# Minibinder design against an Arthrobacter helicase-associated domain-containing protein

Target sequence: MVDEATRTRARRADLSWKRHLEDLAAFHAHYGRTPSSIRPVNAGEERLARWWHRQLVAAGRQLLTAEQACLLDNLFSPNAMDDLAAC

Starting binder: SKRRKRKIISLLREAIEDVKKLIEKGKNATEEEIEKTIRKIQKIIEERKKWPKRGGSILEPGYLADIMEAIALGIDLEDALELLEAILNIMQ

Nothing here has been tested in the lab: all structures and all effects on binding are computed predictions.

## Step 1: E82D

For the E82D variant, predicted affinity falls sharply relative to the reference, the best design so far, which here is the starting binder. Glu82, in the binder's fourth helix, hydrogen-bonds to target His53 and packs against target Val57. Aspartate keeps the charge but is one methylene shorter and less suited to a helix. Either difference could matter, but the variant cannot be placed reliably on the target, so the cause is uncertain. The change is dropped.

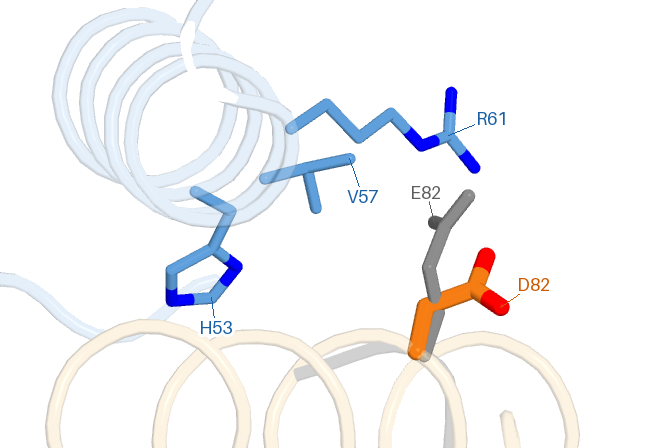
E82D beside target His53, Val57 and Arg61, with the old side chain in gray, the new one in orange and target residues in blue. Throughout, dashed lines are the polar contacts of just the one model drawn; the text goes by what most predictions agree on, which may be fewer bonds.

## Step 2: D66E

Once D66E is introduced, the predicted interaction with the target strengthens. Asp66, in the binder's third helix, only rests against target Ser36. Glu66 hydrogen-bonds to target Ser36 and Ser37 and to the backbone of Ser37 and Ile38, and packs on Ser36 and Ile38. The extra length probably brings the carboxylate within reach of this loop's hydrogen-bond donors. Binder Ile90 also gains contact with target Leu56. This variant becomes the reference.

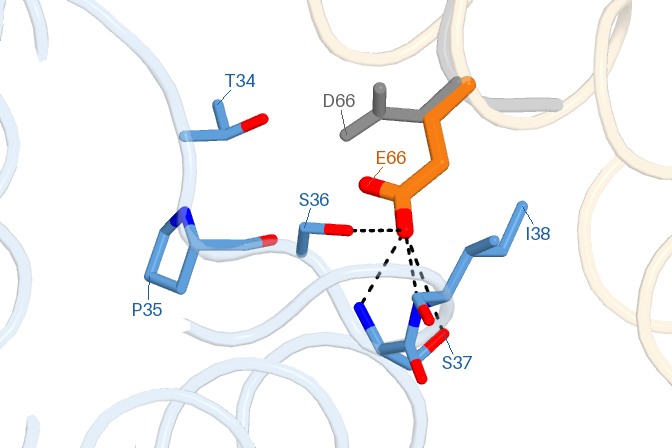
D66E and the target loop from Thr34 to Ile38.

## Step 3: G56M

With G56M, the binder's modelled hold on the target loosens. Position 56 lies in the binder loop before the third helix, and its backbone hydrogen-bonds to target Asp73 as either glycine or methionine. The differences lie nearby. Binder Ser57 trades a hydrogen bond to target Asp73 for one to the target Leu72 backbone, while binder Lys53 and Glu60 lose their packing on target Pro78 and Thr34, respectively. Glycine's flexibility may help the loop settle. Gly56 stays.

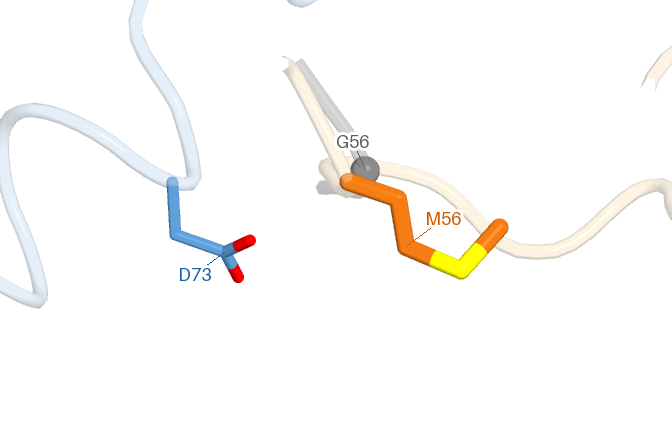
G56M next to target Asp73.

## Step 4: Y63L

When Y63L goes into the binder, predicted affinity rises. Tyr63, in the third helix, packs on target Thr34, Trp52 and Leu56, and leucine keeps only Trp52 and Leu56. Binder Asp79 and Glu82 also lose their contacts with target His53, and binder Ala86 loses target Leu56. A compact aliphatic side chain may fit this hydrophobic patch better than a phenol ring, though the contacts alone do not explain the gain. Y63L joins D66E in the reference.

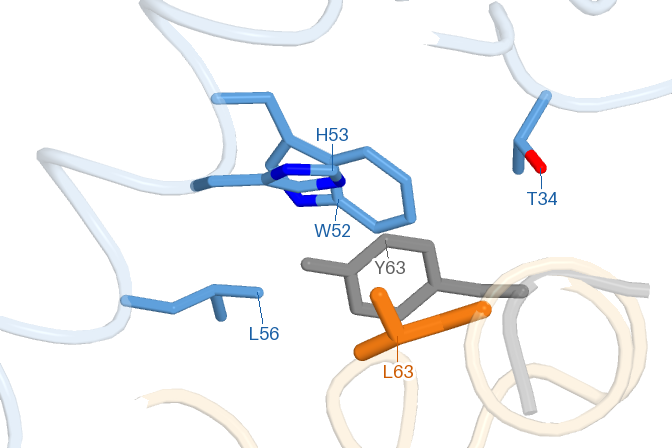
Y63L among target Thr34, Trp52, His53 and Leu56.

## Step 5: K53M and R54T

The K53M/R54T variant is predicted to bind about as tightly as the reference. In the binder loop, Lys53 packs on target Pro78 and Arg54 forms a salt bridge with target Asp83. Neither replacement keeps a steady contact, which suggests that these interactions contribute little, as is common for exposed charged side chains. The reference is unchanged.

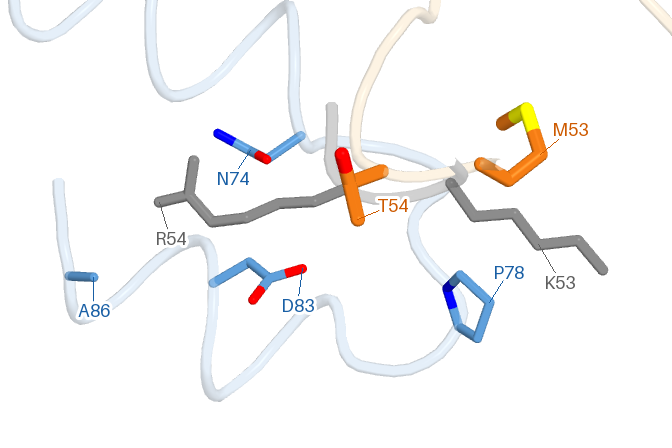
K53M and R54T with target Asn74, Pro78, Asp83 and Ala86.

## Step 6: S57D

Of the reference and the S57D variant, the better predicted binder is the reference. Ser57, in the binder loop, hydrogen-bonds to the backbone of target Asp73, Leu75 and Phe76 and packs on Asp73 and Phe76. Aspartate merely grazes Asp73. Binder Gly56 also loses a hydrogen bond to that residue, and the salt bridge from binder Arg54 disappears. A carboxylate cannot donate hydrogen bonds as a hydroxyl does, and it may be repelled by the acidic target residue. Ser57 stays.

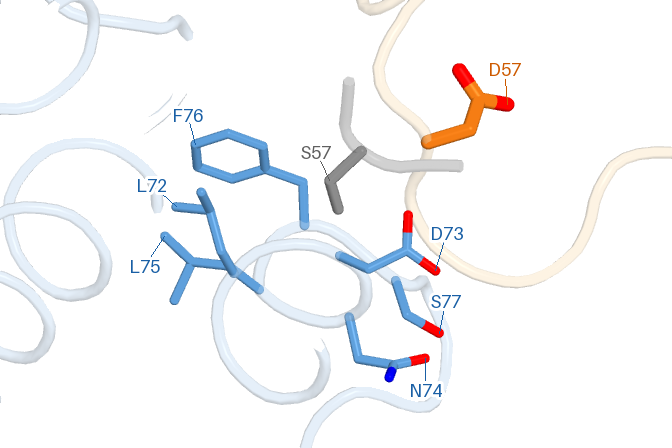
S57D against target residues Leu72 through Ser77.

## Step 7: G55N and N89S

For the G55N/N89S variant, predicted affinity stays level with the reference. The backbone of binder loop residue Gly55 hydrogen-bonds to target Asn74, whereas Asn55 only brushes target Asp73. Binder Gly56 and Ser57 lose backbone hydrogen bonds to Asp73 as well. In the fourth helix, Ser89 keeps the packing of Asn89 on target Gly60 and adds a hydrogen bond to its backbone. Gain and loss may cancel, or both may be minor. Neither change is kept.

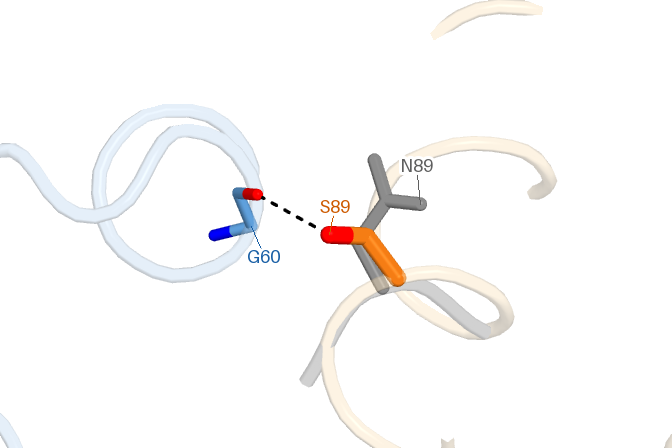
N89S beside target Gly60.

## Step 8: R54K and I90E

Once R54K and I90E are introduced, the predicted interaction weakens greatly. In the reference, binder Arg54 pairs with target Asp83, and Ile90, near the end of the fourth helix, packs on target Ala59 and Gly60. The variant yields no dependable model of the complex. Since step 5 tolerates the loss of Arg54, a charge on the nonpolar patch under position 90 is the likelier cause, although the changes are not tested separately. Both are dropped.

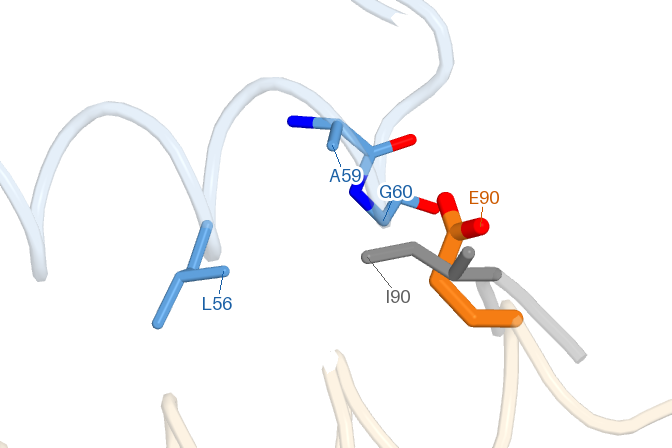
I90E near target Leu56, Ala59 and Gly60.

## Step 9: R54P and S57T

With R54P and S57T, the modelled hold on the target is essentially unchanged. Binder Pro54 gives up the salt bridge to target Asp83 and packs on target Pro78. Binder Thr57 replaces serine's hydrogen-bond network with a bond to the target Leu72 backbone and packs on Leu72 and Phe76, while binder Gly56 loses its bonds to target Asp73. A small hydroxyl-bearing residue seems able to anchor the loop in more than one way. The reference stays.

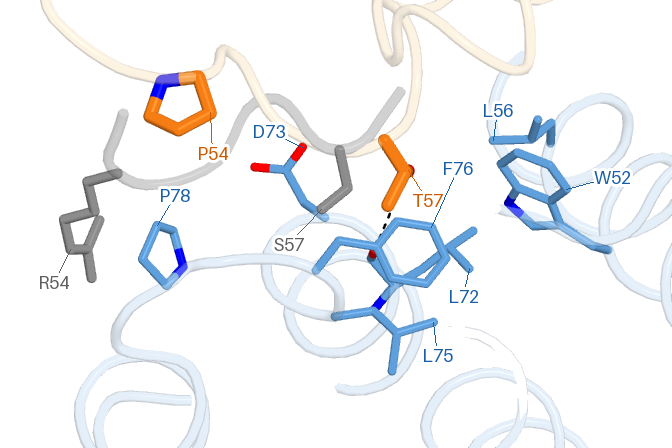
R54P and S57T with target Trp52, Leu56, Leu72, Asp73, Leu75, Phe76 and Pro78.

## Step 10: S57L and G62L

When S57L and G62L go into the binder, predicted affinity drops steeply. Leu57 packs on target Trp52, Leu56, Leu72, Asp73 and Phe76 but makes none of serine's hydrogen bonds. In the third helix, Gly62 lightly touches target Thr34, whereas Leu62 packs on target Arg33. Binder Gly56 loses its bonds to target Asp73, and binder Leu63 loses target Leu56. Added bulk at either site may push the binder out of position. Neither change is kept.

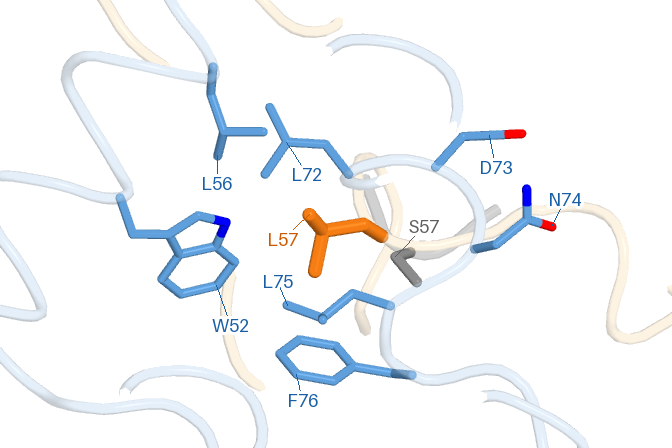
S57L among target Trp52, Leu56 and Leu72 through Phe76.

## Step 11: L83P

The L83P variant is predicted to bind far less tightly than the reference. Binder Leu83 packs on target His53 from within the fourth helix, and with proline there is no trustworthy placement on the target. Proline lacks the amide hydrogen that a helix needs, so it probably distorts this one as well as removing the leucine contact. Leu83 stays.

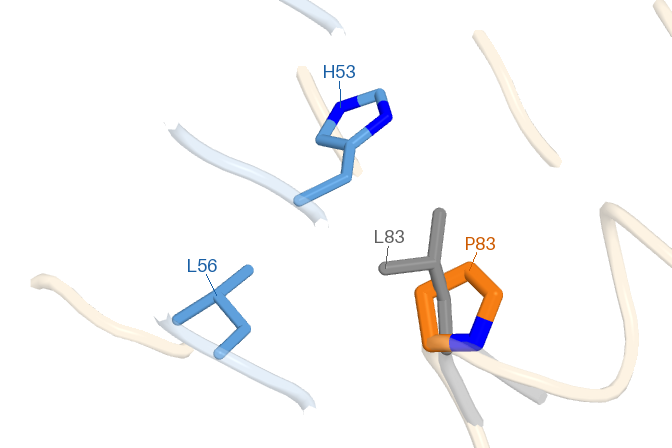
L83P facing target His53 and Leu56.

## Step 12: A86L

Of the reference and the A86L variant, the better predicted binder is the reference, by a wide margin. Ala86, in the binder's fourth helix, packs on target Val57. With leucine, the binder finds no well-defined position on the target. The two helices probably sit too close here to admit a larger side chain, even a hydrophobic one. Ala86 stays.

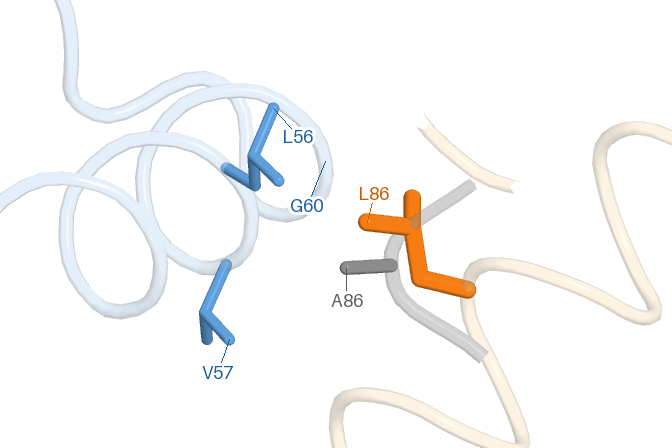
A86L facing target Leu56, Val57 and Gly60.

## Step 13: L73R and M91L

For the L73R/M91L variant, predicted affinity rises above the reference. Leu73, in the binder's third helix, just reaches target Ile38, while Arg73 lies near target Arg39, a normally unfavorable pairing of like charges. Position 91, in the fourth helix, has no steady target contact before or after. Binder Ser57 and Ile58 gain packing on target Asn74 and Asp73, respectively, and binder Leu63 loses target Leu56. These contacts do not clearly explain the gain, and neither change can be credited alone. Both enter the reference.

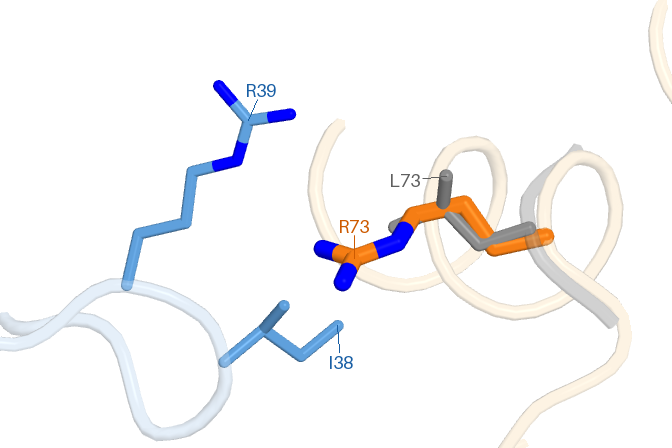
L73R near target Ile38 and Arg39.

## Step 14: D79E

Once D79E is introduced, the predicted interaction remains much as it was. Asp79, in the binder's fourth helix, has no steady target contact in the reference, and the longer glutamate reaches target His53 with a hydrogen bond. That bond may only replace ones made with water. The change is not kept.

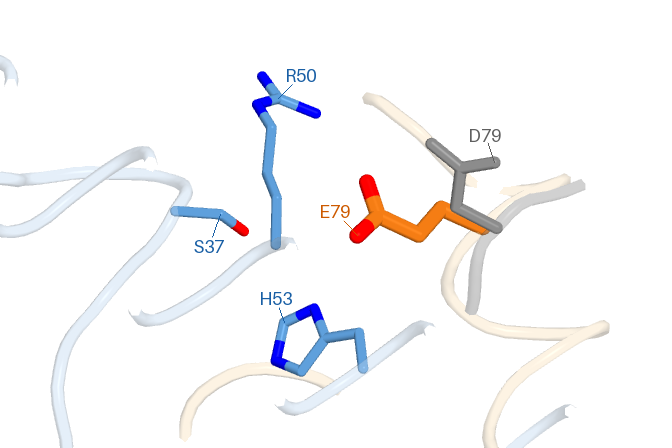
D79E with target Ser37, Arg50 and His53.

## Step 15: G62A

With G62A, the modelled hold on the target loosens. Glycine and alanine at this position in the binder's third helix both make only glancing contact with target Thr34, so the contacts offer no explanation. There may be little room for a side chain, or the backbone may need glycine's freedom. Either would also fit the result with Leu62 in step 10. Gly62 stays.

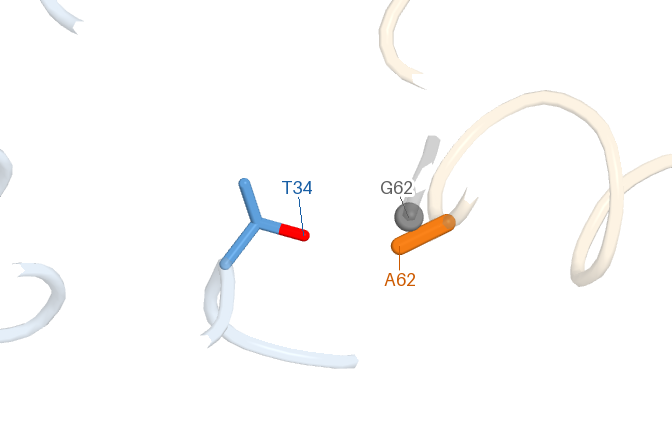
G62A beside target Thr34.

## Step 16: K27E

When K27E goes into the binder, predicted affinity holds about steady. Position 27 lies in a binder loop away from the interface, and neither residue makes steady contact with the target. Binder Ser57 loses its packing on target Asn74, with no evident cost. The change is not kept.

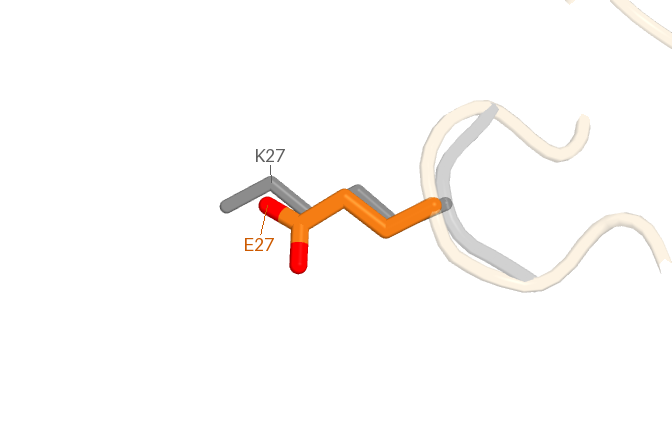
K27E, with no target residue close enough to be drawn.

## The best design

The best design carries Y63L, D66E, L73R and M91L. It is predicted to bind far better than the starting binder, and its interface is modelled with confidence.

Final sequence: SKRRKRKIISLLREAIEDVKKLIEKGKNATEEEIEKTIRKIQKIIEERKKWPKRGGSILEPGLLAEIMEAIARGIDLEDALELLEAILNILQ

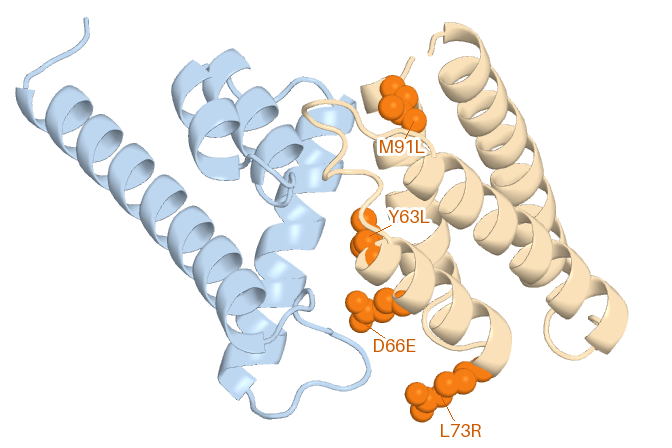
The final complex, with the target in pale blue, the binder in pale orange and side chains that differ from the start as orange spheres.

## What the predictions favor

In the binder's third helix, the predictions favor glutamate at 66, long enough to hydrogen-bond with the target's Ser36 to Ile38 loop. They prefer leucine to tyrosine at 63, against target Trp52, and glycine to alanine at 62. Binder Glu69 forms a salt bridge with target Arg39 but is never varied. Arg73 and Leu91 are supported only as a pair.

The binder loop meets the target's Asp73 to Ser77 stretch largely through backbone hydrogen bonds. It does best with glycine at 56 and a small hydroxyl-bearing residue at 57: serine, or threonine when tested alongside Pro54. The salt bridge from binder Arg54 appears dispensable.

The binder's fourth helix lies along the target from His53 to Arg61. The favored residues are glutamate at 82, which pairs with target Arg61 in the final model, leucine at 83, a small side chain at 86 and probably a nonpolar one at 90.

The predictions argue against aspartate at 57 or 82, proline at 83 and added bulk at 56, 62 or 86. Leucine at 57 and a charge at 90 are also suspect, though each is tested only in combination. An extra hydrogen bond or more packing does not by itself bring better predicted binding.